# Mutating a nanobody against the copper chaperone PCu(A)C

The target is PCu(A)C from Sphingomonadaceae: MRGLLMMMAPMMCSAAMLSGCLKAETVETEDPWIRLPAVPGRPASGYFRMHGAAKDAVLINVAADLAVRTEMHESMKGPGGMMTMTPLTRVAVPARGDVVFAPGGRHLMLFGLNPALKPGDATILTFTFSDGSRMQRKAWAIAAGDPAPK

The starting binder is a nanobody (VHH): DVQLVESGGGLVQPGGSLRLSCAASGRTFSLSIMGWFRQAPGKEREFIGAIVLSDGSTYYALSEKGRFTISRDNSKNTLYLQMNSLRPEDTAVYYCAAVGDDGFFNLDPIDYWGQGTLVTVSS

Predicted structure:
Amino acid sequence: MRGLLMMMAPMMCSAAMLSGCLKAETVETEDPWIRLPAVPGRPASGYFRMHGAAKDAVLINVAADLAVRTEMHESMKGPGGMMTMTPLTRVAVPARGDVVFAPGGRHLMLFGLNPALKPGDATILTFTFSDGSRMQRKAWAIAAGDPAPK
Amino acid sequence: DVQLVESGGGLVQPGGSLRLSCAASGRTFSLSIMGWFRQAPGKEREFIGAIVLSDGSTYYALSEKGRFTISRDNSKNTLYLQMNSLRPEDTAVYYCAAVGDDGFFNLDPIDYWGQGTLVTVSS
């Protein structure tokens, strides 16, 4: 009796409302990825999309298991089209809102990346929020010259 | 600070060759890697190749290997891109780029960009 009711409700939700059914009561992170450096020993760049849960959150750190250090940054065009980069120590994640780390905008810098990490391999990212909560996601690597995913 | 100026772009027929130059001036002693990117109309800017200024090591995007060669003069103030066997799909604005010791060398972030030089491959 209990298994039959539970199977019907979850299956209908999963099949009919992909984006809505993936909306959880915790922060969600979509398909993070990293771009390997063109020159060995230089930083890699990292990207992801994050969807806020029921209440506002603040992302305060991202770490990678295969990197020595990670920083969050934002690239902005200044006067005359010059690119500037600003470190980010806190990133607001509005309730039910999207936060995007994408080329040309916000990004991770991954320093001291393990040189054994090759295109198609993954590192584990750990996201830390101001309330002390954490989550982990795999981020797959692409070569410096590969087109961005999606 | 540092200024990068590309030159040598122009119109070339398919199968032809072209050599681009990038002159660096200003505080060039702070640079550690230089290289080339390009951006075709309606596409993302893409990496071509890079050279490490301290030892001359070169690194190329897999898709560009064999047709394009990066070199520099002995003074390390001018970077070259030799492009051979050009195709219409190589039509793009070509950008010189540079970073210091702590910088990336992938699309974002780059410390210094040139203004770009247009290469058109058309019959």

The site combines a target loop (Leu36 to Pro43) with strands carrying polar residues (Arg35, Ser45, Tyr47, His107) and methionines (Met82, Met83, Met85, Met109). Numbering is sequential along each chain, without an antibody scheme.

All structures and changes in binding here are computed predictions, not measurements. Each candidate is made from, and compared with, the best design so far, called the working design.

## Candidate 1: I33A

I33A scores below the starting design. It trims a branched CDR1 side chain to a methyl group, but neither version docks reliably, so contacts cannot explain the drop.

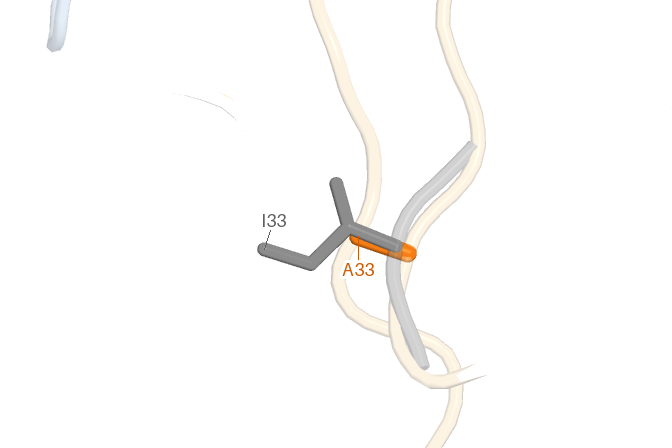
I33A, with the old binder overlaid on the new pose: old side chain gray, new one orange, and no target residue (otherwise blue) near enough to draw. The close-ups each come from a single predicted structure, whose polar contacts are dashed; the text counts only contacts that most of the models share.

## Candidate 2: I33V and G100D

This pair underperforms in silico. It shortens a CDR1 side chain and replaces a flexible CDR3 glycine with an acid. The binder's placement stays uncertain, and neither mutation can be singled out.

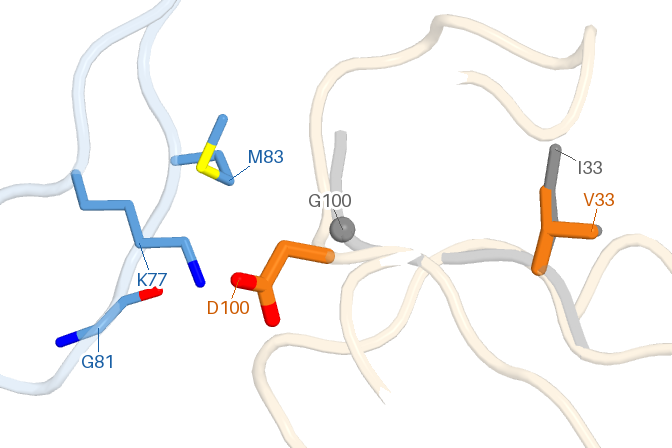
G100D and I33V, old binder overlaid on the new pose, with target Lys77, Gly81 and Met83.

## Candidate 3: D102V and G103Q

Together, D102V and G103Q are predicted to diminish binding. CDR3 loses a charge and a glycine, with no dependable model of the complex to interpret.

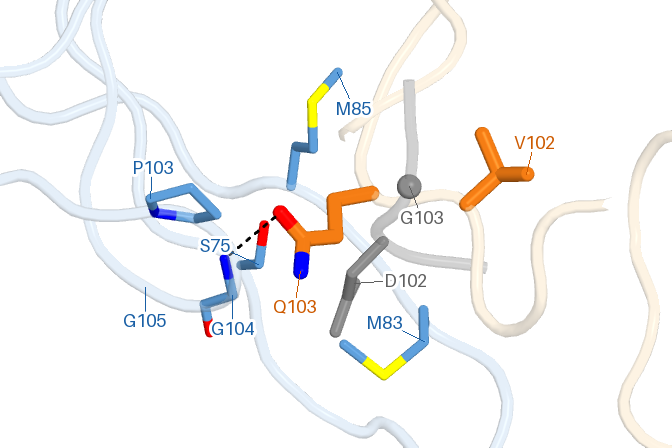
G103Q and D102V, old binder overlaid on the new pose, with target Ser75, Met83, Met85 and Pro103.

## Candidate 4: I33V and N106E

I33V with N106E scores below the start, which remains the working design. Glutamate adds length and charge in CDR3, but the docking is again too uncertain to supply a reason.

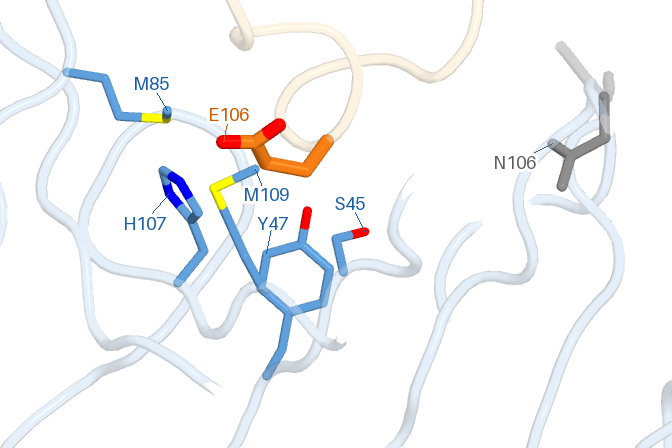
N106E, old binder overlaid on the new pose, with target Ser45, Tyr47 and His107.

## Candidate 5: P109Q

P109Q is predicted to boost binding and is carried forward. The binder now takes a credible pose, with its Gln109 lying against target Met85 and His107 and hydrogen bonding to the histidine. Proline restricts the backbone and has no polar side chain, so both the freer CDR3 and the new amide may help.

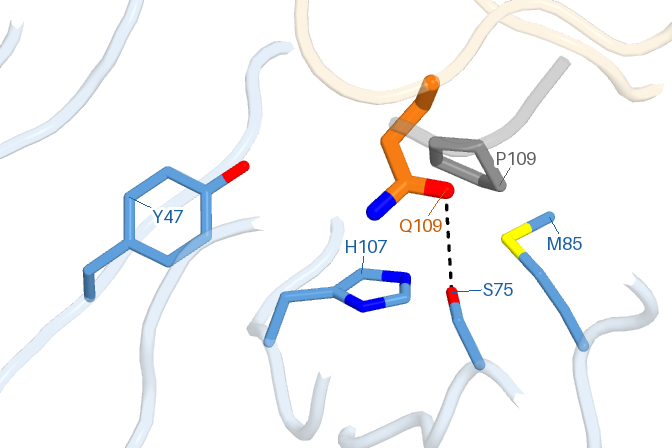
P109Q with target Tyr47, Ser75, Met85 and His107.

## Candidate 6: N106D

N106D underperforms the new working design in silico. Either residue hydrogen bonds to target Ser45, so that contact does not explain the result. Aspartate has asparagine's shape but is charged and lacks its donor group, which may suit this spot less well.

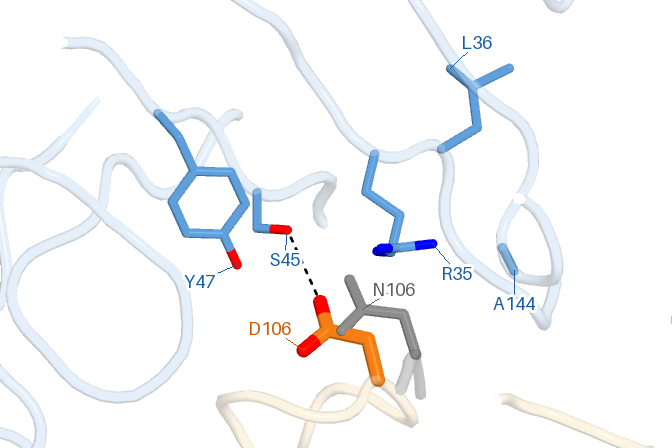
N106D with target Arg35, Leu36, Ser45 and Tyr47.

## Candidate 7: G103D and Q109W

This candidate scores about level with the working design and is not kept. Binder position 103 trades a backbone hydrogen bond to target Arg42 for contact with target Pro43. Binder Trp109 hydrogen bonds to the target's Tyr47 instead of His107, and rests against its Ser75, Met85, Gly104 and His107. The pose shifts, and gains and losses may cancel.

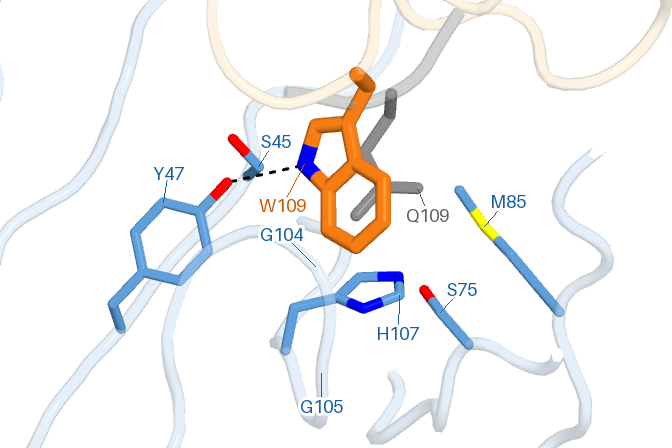
Q109W with target Tyr47, Ser75, Met85 and His107.

## Candidate 8: I33V and N106F

Predicted binding diminishes with I33V and N106F. Beforehand, binder Ile33 sits against target Val39 and Arg42, and binder Asn106 bonds to target Ser45. Afterward, the complex cannot be placed reliably. A phenyl ring cannot make that hydrogen bond, though the shorter valine may also contribute.

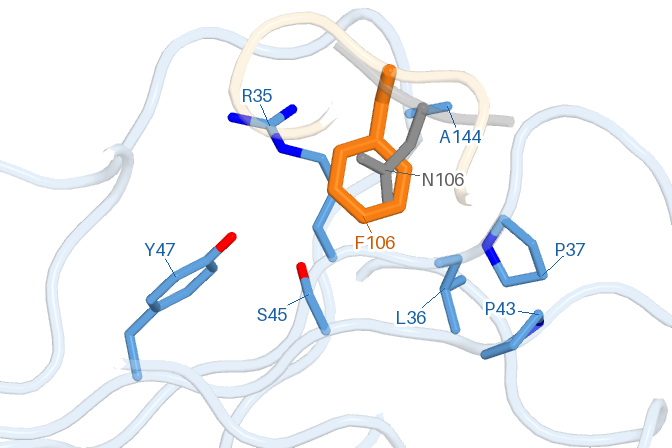
N106F with target Arg35, Leu36, Ser45 and Tyr47.

## Candidate 9: G103A and F104L

These mutations leave predicted binding essentially unchanged, and the working design stays. Binder Ala103 retains the backbone bond to target Arg42. Like the phenylalanine, binder Leu104 contacts the target's Pro43 and Met109, and it adds Ala44 and Ser45. The aromatic ring therefore seems dispensable.

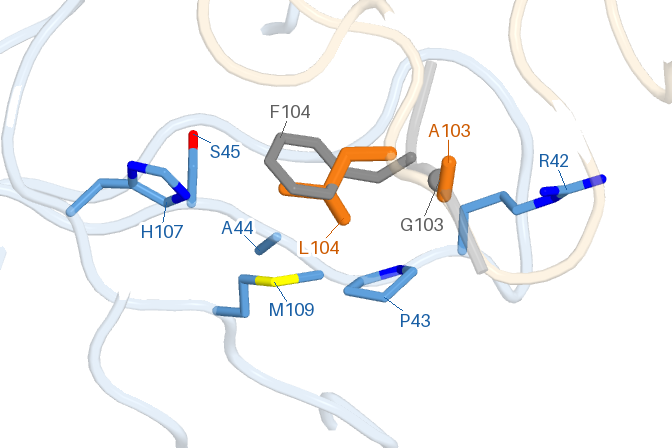
F104L and G103A with target Arg42, Pro43, Ser45 and Met109.

## Candidate 10: F104G and Y112F

This pair scores far above the working design and replaces it. Binder position 104 gives up its packing against target Pro43 and Met109, and as glycine only grazes target Arg42 and Pro43. Binder Phe112 brushes target Met82, where tyrosine had no lasting contact.

The larger changes are nearby. Binder Asn106 gains hydrogen bonds to the target backbone at Arg35, Leu36 and Ala38. Binder Gln109 now lies against target Pro43 and Met109, the former partners of Phe104. Removing the ring plausibly lets CDR3 settle closer, although neither mutation is tested alone.

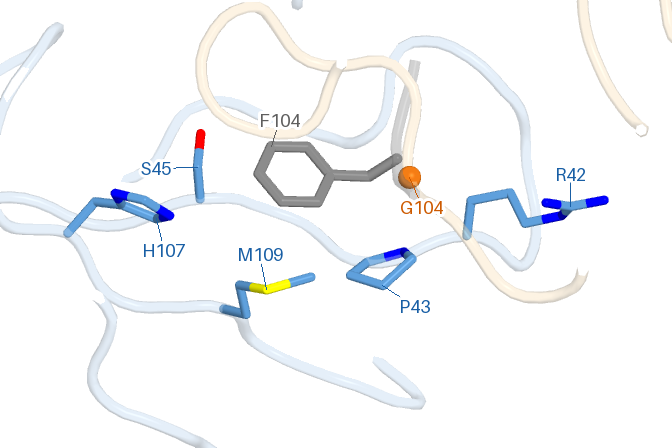
F104G with target Arg42, Pro43, Ser45 and Met109.

## Candidate 11: D108I and Q109Y

D108I with Q109Y is predicted to diminish binding sharply. Binder Asp108 hydrogen bonds to the target's Tyr47 and Gly104 backbone, and through its own backbone to target Ser75. Isoleucine merely leans on target Ser45 and His107.

Binder Tyr109 contacts target Met85 and Met109 but lacks glutamine's bonds to the target backbone at Pro43 and Ala44. The pose shifts, and binder Asn106 loses target Arg35 and Leu36. Hydrophobic contact apparently cannot replace this polar network.

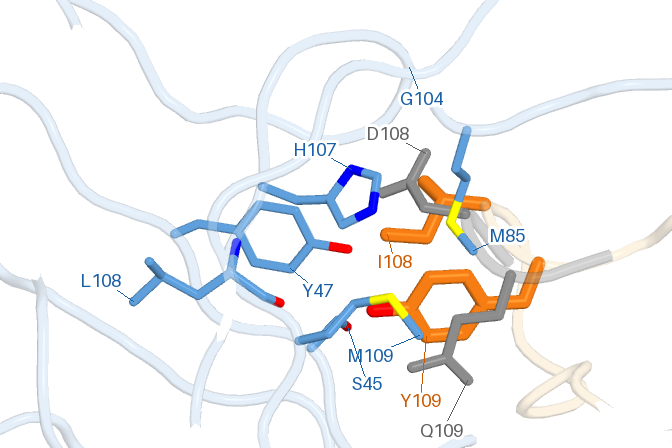
D108I and Q109Y with target Ser45, Tyr47, Met85, His107 and Met109.

## Candidate 12: G100E and F112L

The combination outperforms the working design in silico, and both mutations are kept. Binder Leu112 nestles against target Gly81 and Met82, where phenylalanine only skimmed the methionine. Binder Glu100 has no consistent partner, whereas glycine lightly touched target Arg42. A closer leucine fit is the visible explanation, but an indirect effect of glutamate remains possible.

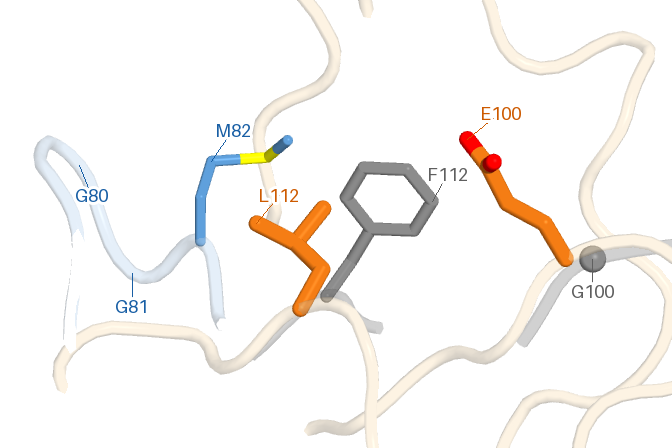
F112L and G100E with target Gly80, Gly81 and Met82.

## Candidate 13: F105E

F105E scores far below the working design. Binder Phe105 makes only glancing contact with target Ala38 and Val39, yet glutamate here leaves no reliable pose. Such light contact hardly explains the loss. The ring may support the shape of CDR3, or a charge may be poorly tolerated.

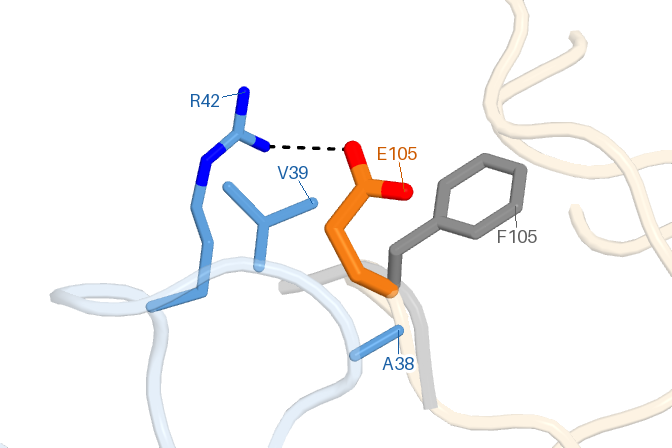
F105E with target Ala38, Val39 and Arg42.

## Candidate 14: G103A and N106R

In silico, this pair underperforms by a wide margin. The pose becomes uncertain, where previously binder Gly103 bonded to target Arg42, and binder Asn106 to the target's Ser45 and nearby backbone. Since G103A was tolerated in candidate 9, albeit in another background, the long, charged arginine is the likelier cause.

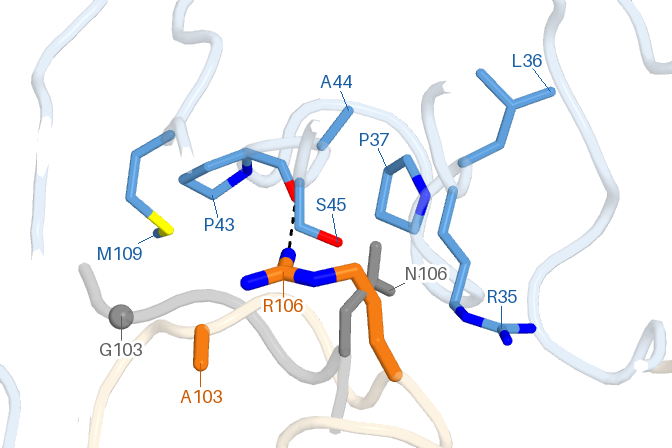
N106R and G103A with target Arg35, Leu36, Pro43 and Ser45.

## Candidate 15: Q109W and I110V

Predicted binding falls steeply with Q109W and I110V. Binder Trp109 contacts target Pro43, Met85, Met109 and Phe111 but forfeits glutamine's bonds to the target backbone. Binder position 110 loses a faint touch on target Met83. Binder Val52 reaches target Val39, while binder Asn106 lets go of target Arg35 and Leu36, suggesting that the disturbance spreads along CDR3.

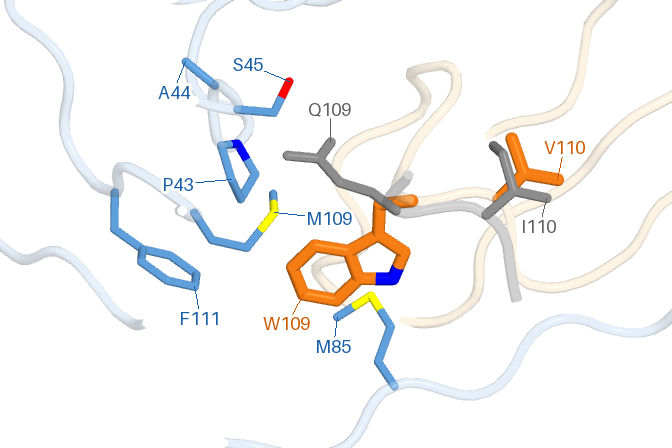
Q109W and I110V with target Pro43, Met85, Met109 and Phe111.

## Candidate 16: Q109W

Q109W alone also scores far below the working design, so I110V is not needed for a large loss. Tryptophan packs broadly, including against target Met85, His107 and Met109. However, the bonds to target Pro43 and Ala44 disappear, as do those from binder Asn106 to the target backbone. In candidate 7, alongside G103D, tryptophan may have been tolerated because this network had not yet formed.

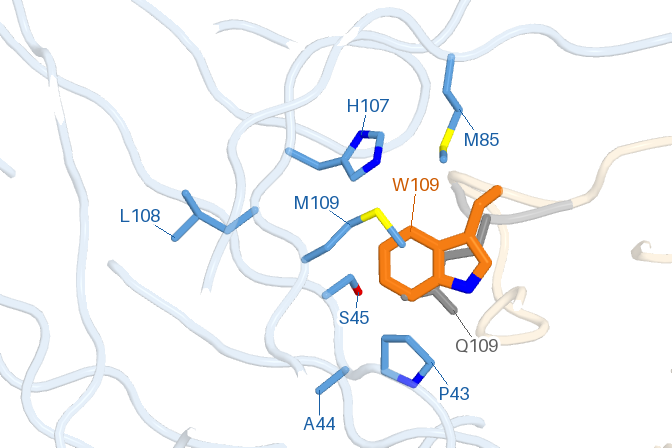
Q109W with target Pro43, Ala44, Met85, His107 and Met109.

## Candidate 17: I33E

I33E is predicted to diminish binding greatly. Glutamate keeps isoleucine's contacts with target Val39 and Arg42 and adds a salt bridge to the arginine. Binder Val52, Glu100 and Phe105 gain contacts too. But binder Phe47 leaves target Ala144, and binder Asn106 loses its bonds to target Leu36 and Ala38. The new charge pair seems to come at the expense of a better overall fit.

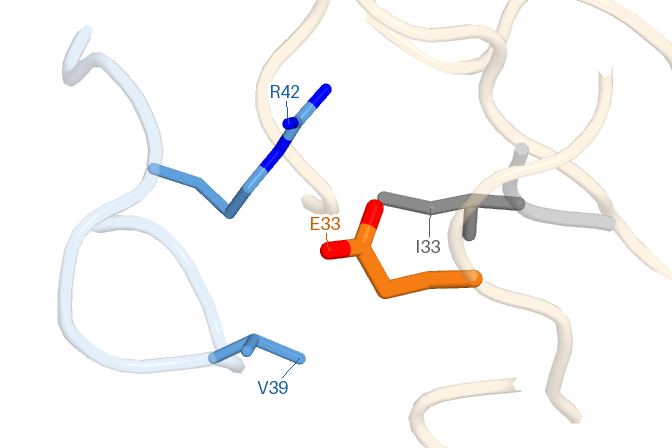
I33E with target Val39 and Arg42.

## Candidate 18: N106S and Q109D

These substitutions heavily underperform in silico. Binder Ser106 holds only the bond to target Ser45, and binder Asp109 just grazes target Pro43, Met85 and Met109. Both shorter side chains probably fail to reach the target backbone as the amides do. A new contact between binder Val52 and target Val39 does not compensate.

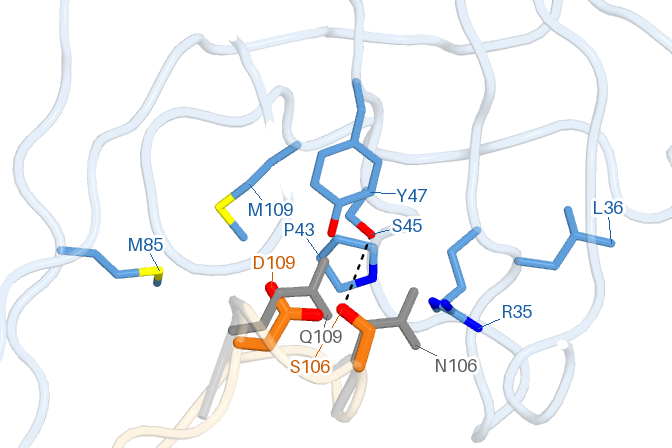
N106S and Q109D with target Arg35, Leu36, Pro43, Ser45 and Met109.

## The final design

Candidate 12 is the best overall. It carries G100E, F104G, P109Q and Y112L, scores far above the start, and has a confidently predicted interface.

Its sequence is: DVQLVESGGGLVQPGGSLRLSCAASGRTFSLSIMGWFRQAPGKEREFIGAIVLSDGSTYYALSEKGRFTISRDNSKNTLYLQMNSLRPEDTAVYYCAAVEDDGGFNLDQIDLWGQGTLVTVSS

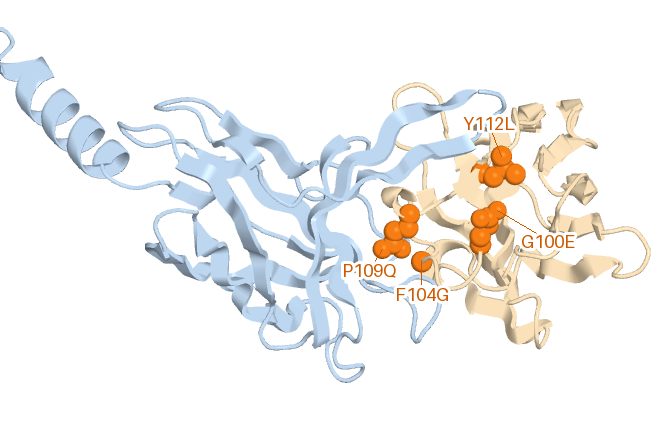
The final complex, target pale blue and binder pale orange, with side chains that differ from the start as orange spheres.

## What this target wants from a binder

The predictions favor a CDR3 that hydrogen bonds to the target's backbone. Binder Asn106 engages the target's Arg35, Leu36 and Ala38, binder Gln109 engages its Pro43 and Ala44, and binder Asp108 links its Gly104 and the Tyr47 side chain. They also favor keeping binder Phe105, with glycine at 104 and leucine at 112, though those last two each arrive with another mutation.

Around this core, binder Ile33 and Tyr59 cover target Val39, while binder Ser32 and the backbone of Asp101 and Gly103 bond to target Arg42. In the binder's framework, Glu44 pairs with target Arg35, Phe47 lies over target Ala38 and Ala144, and Trp113 meets target Gly81 and Met83.

The predictions disfavor acids at binder positions 33 and 105, and bulkier, shorter or charged replacements for the amides at 106 and 109. Here, extra packing or a new salt bridge does not appear worth losing hydrogen bonds to the target's backbone.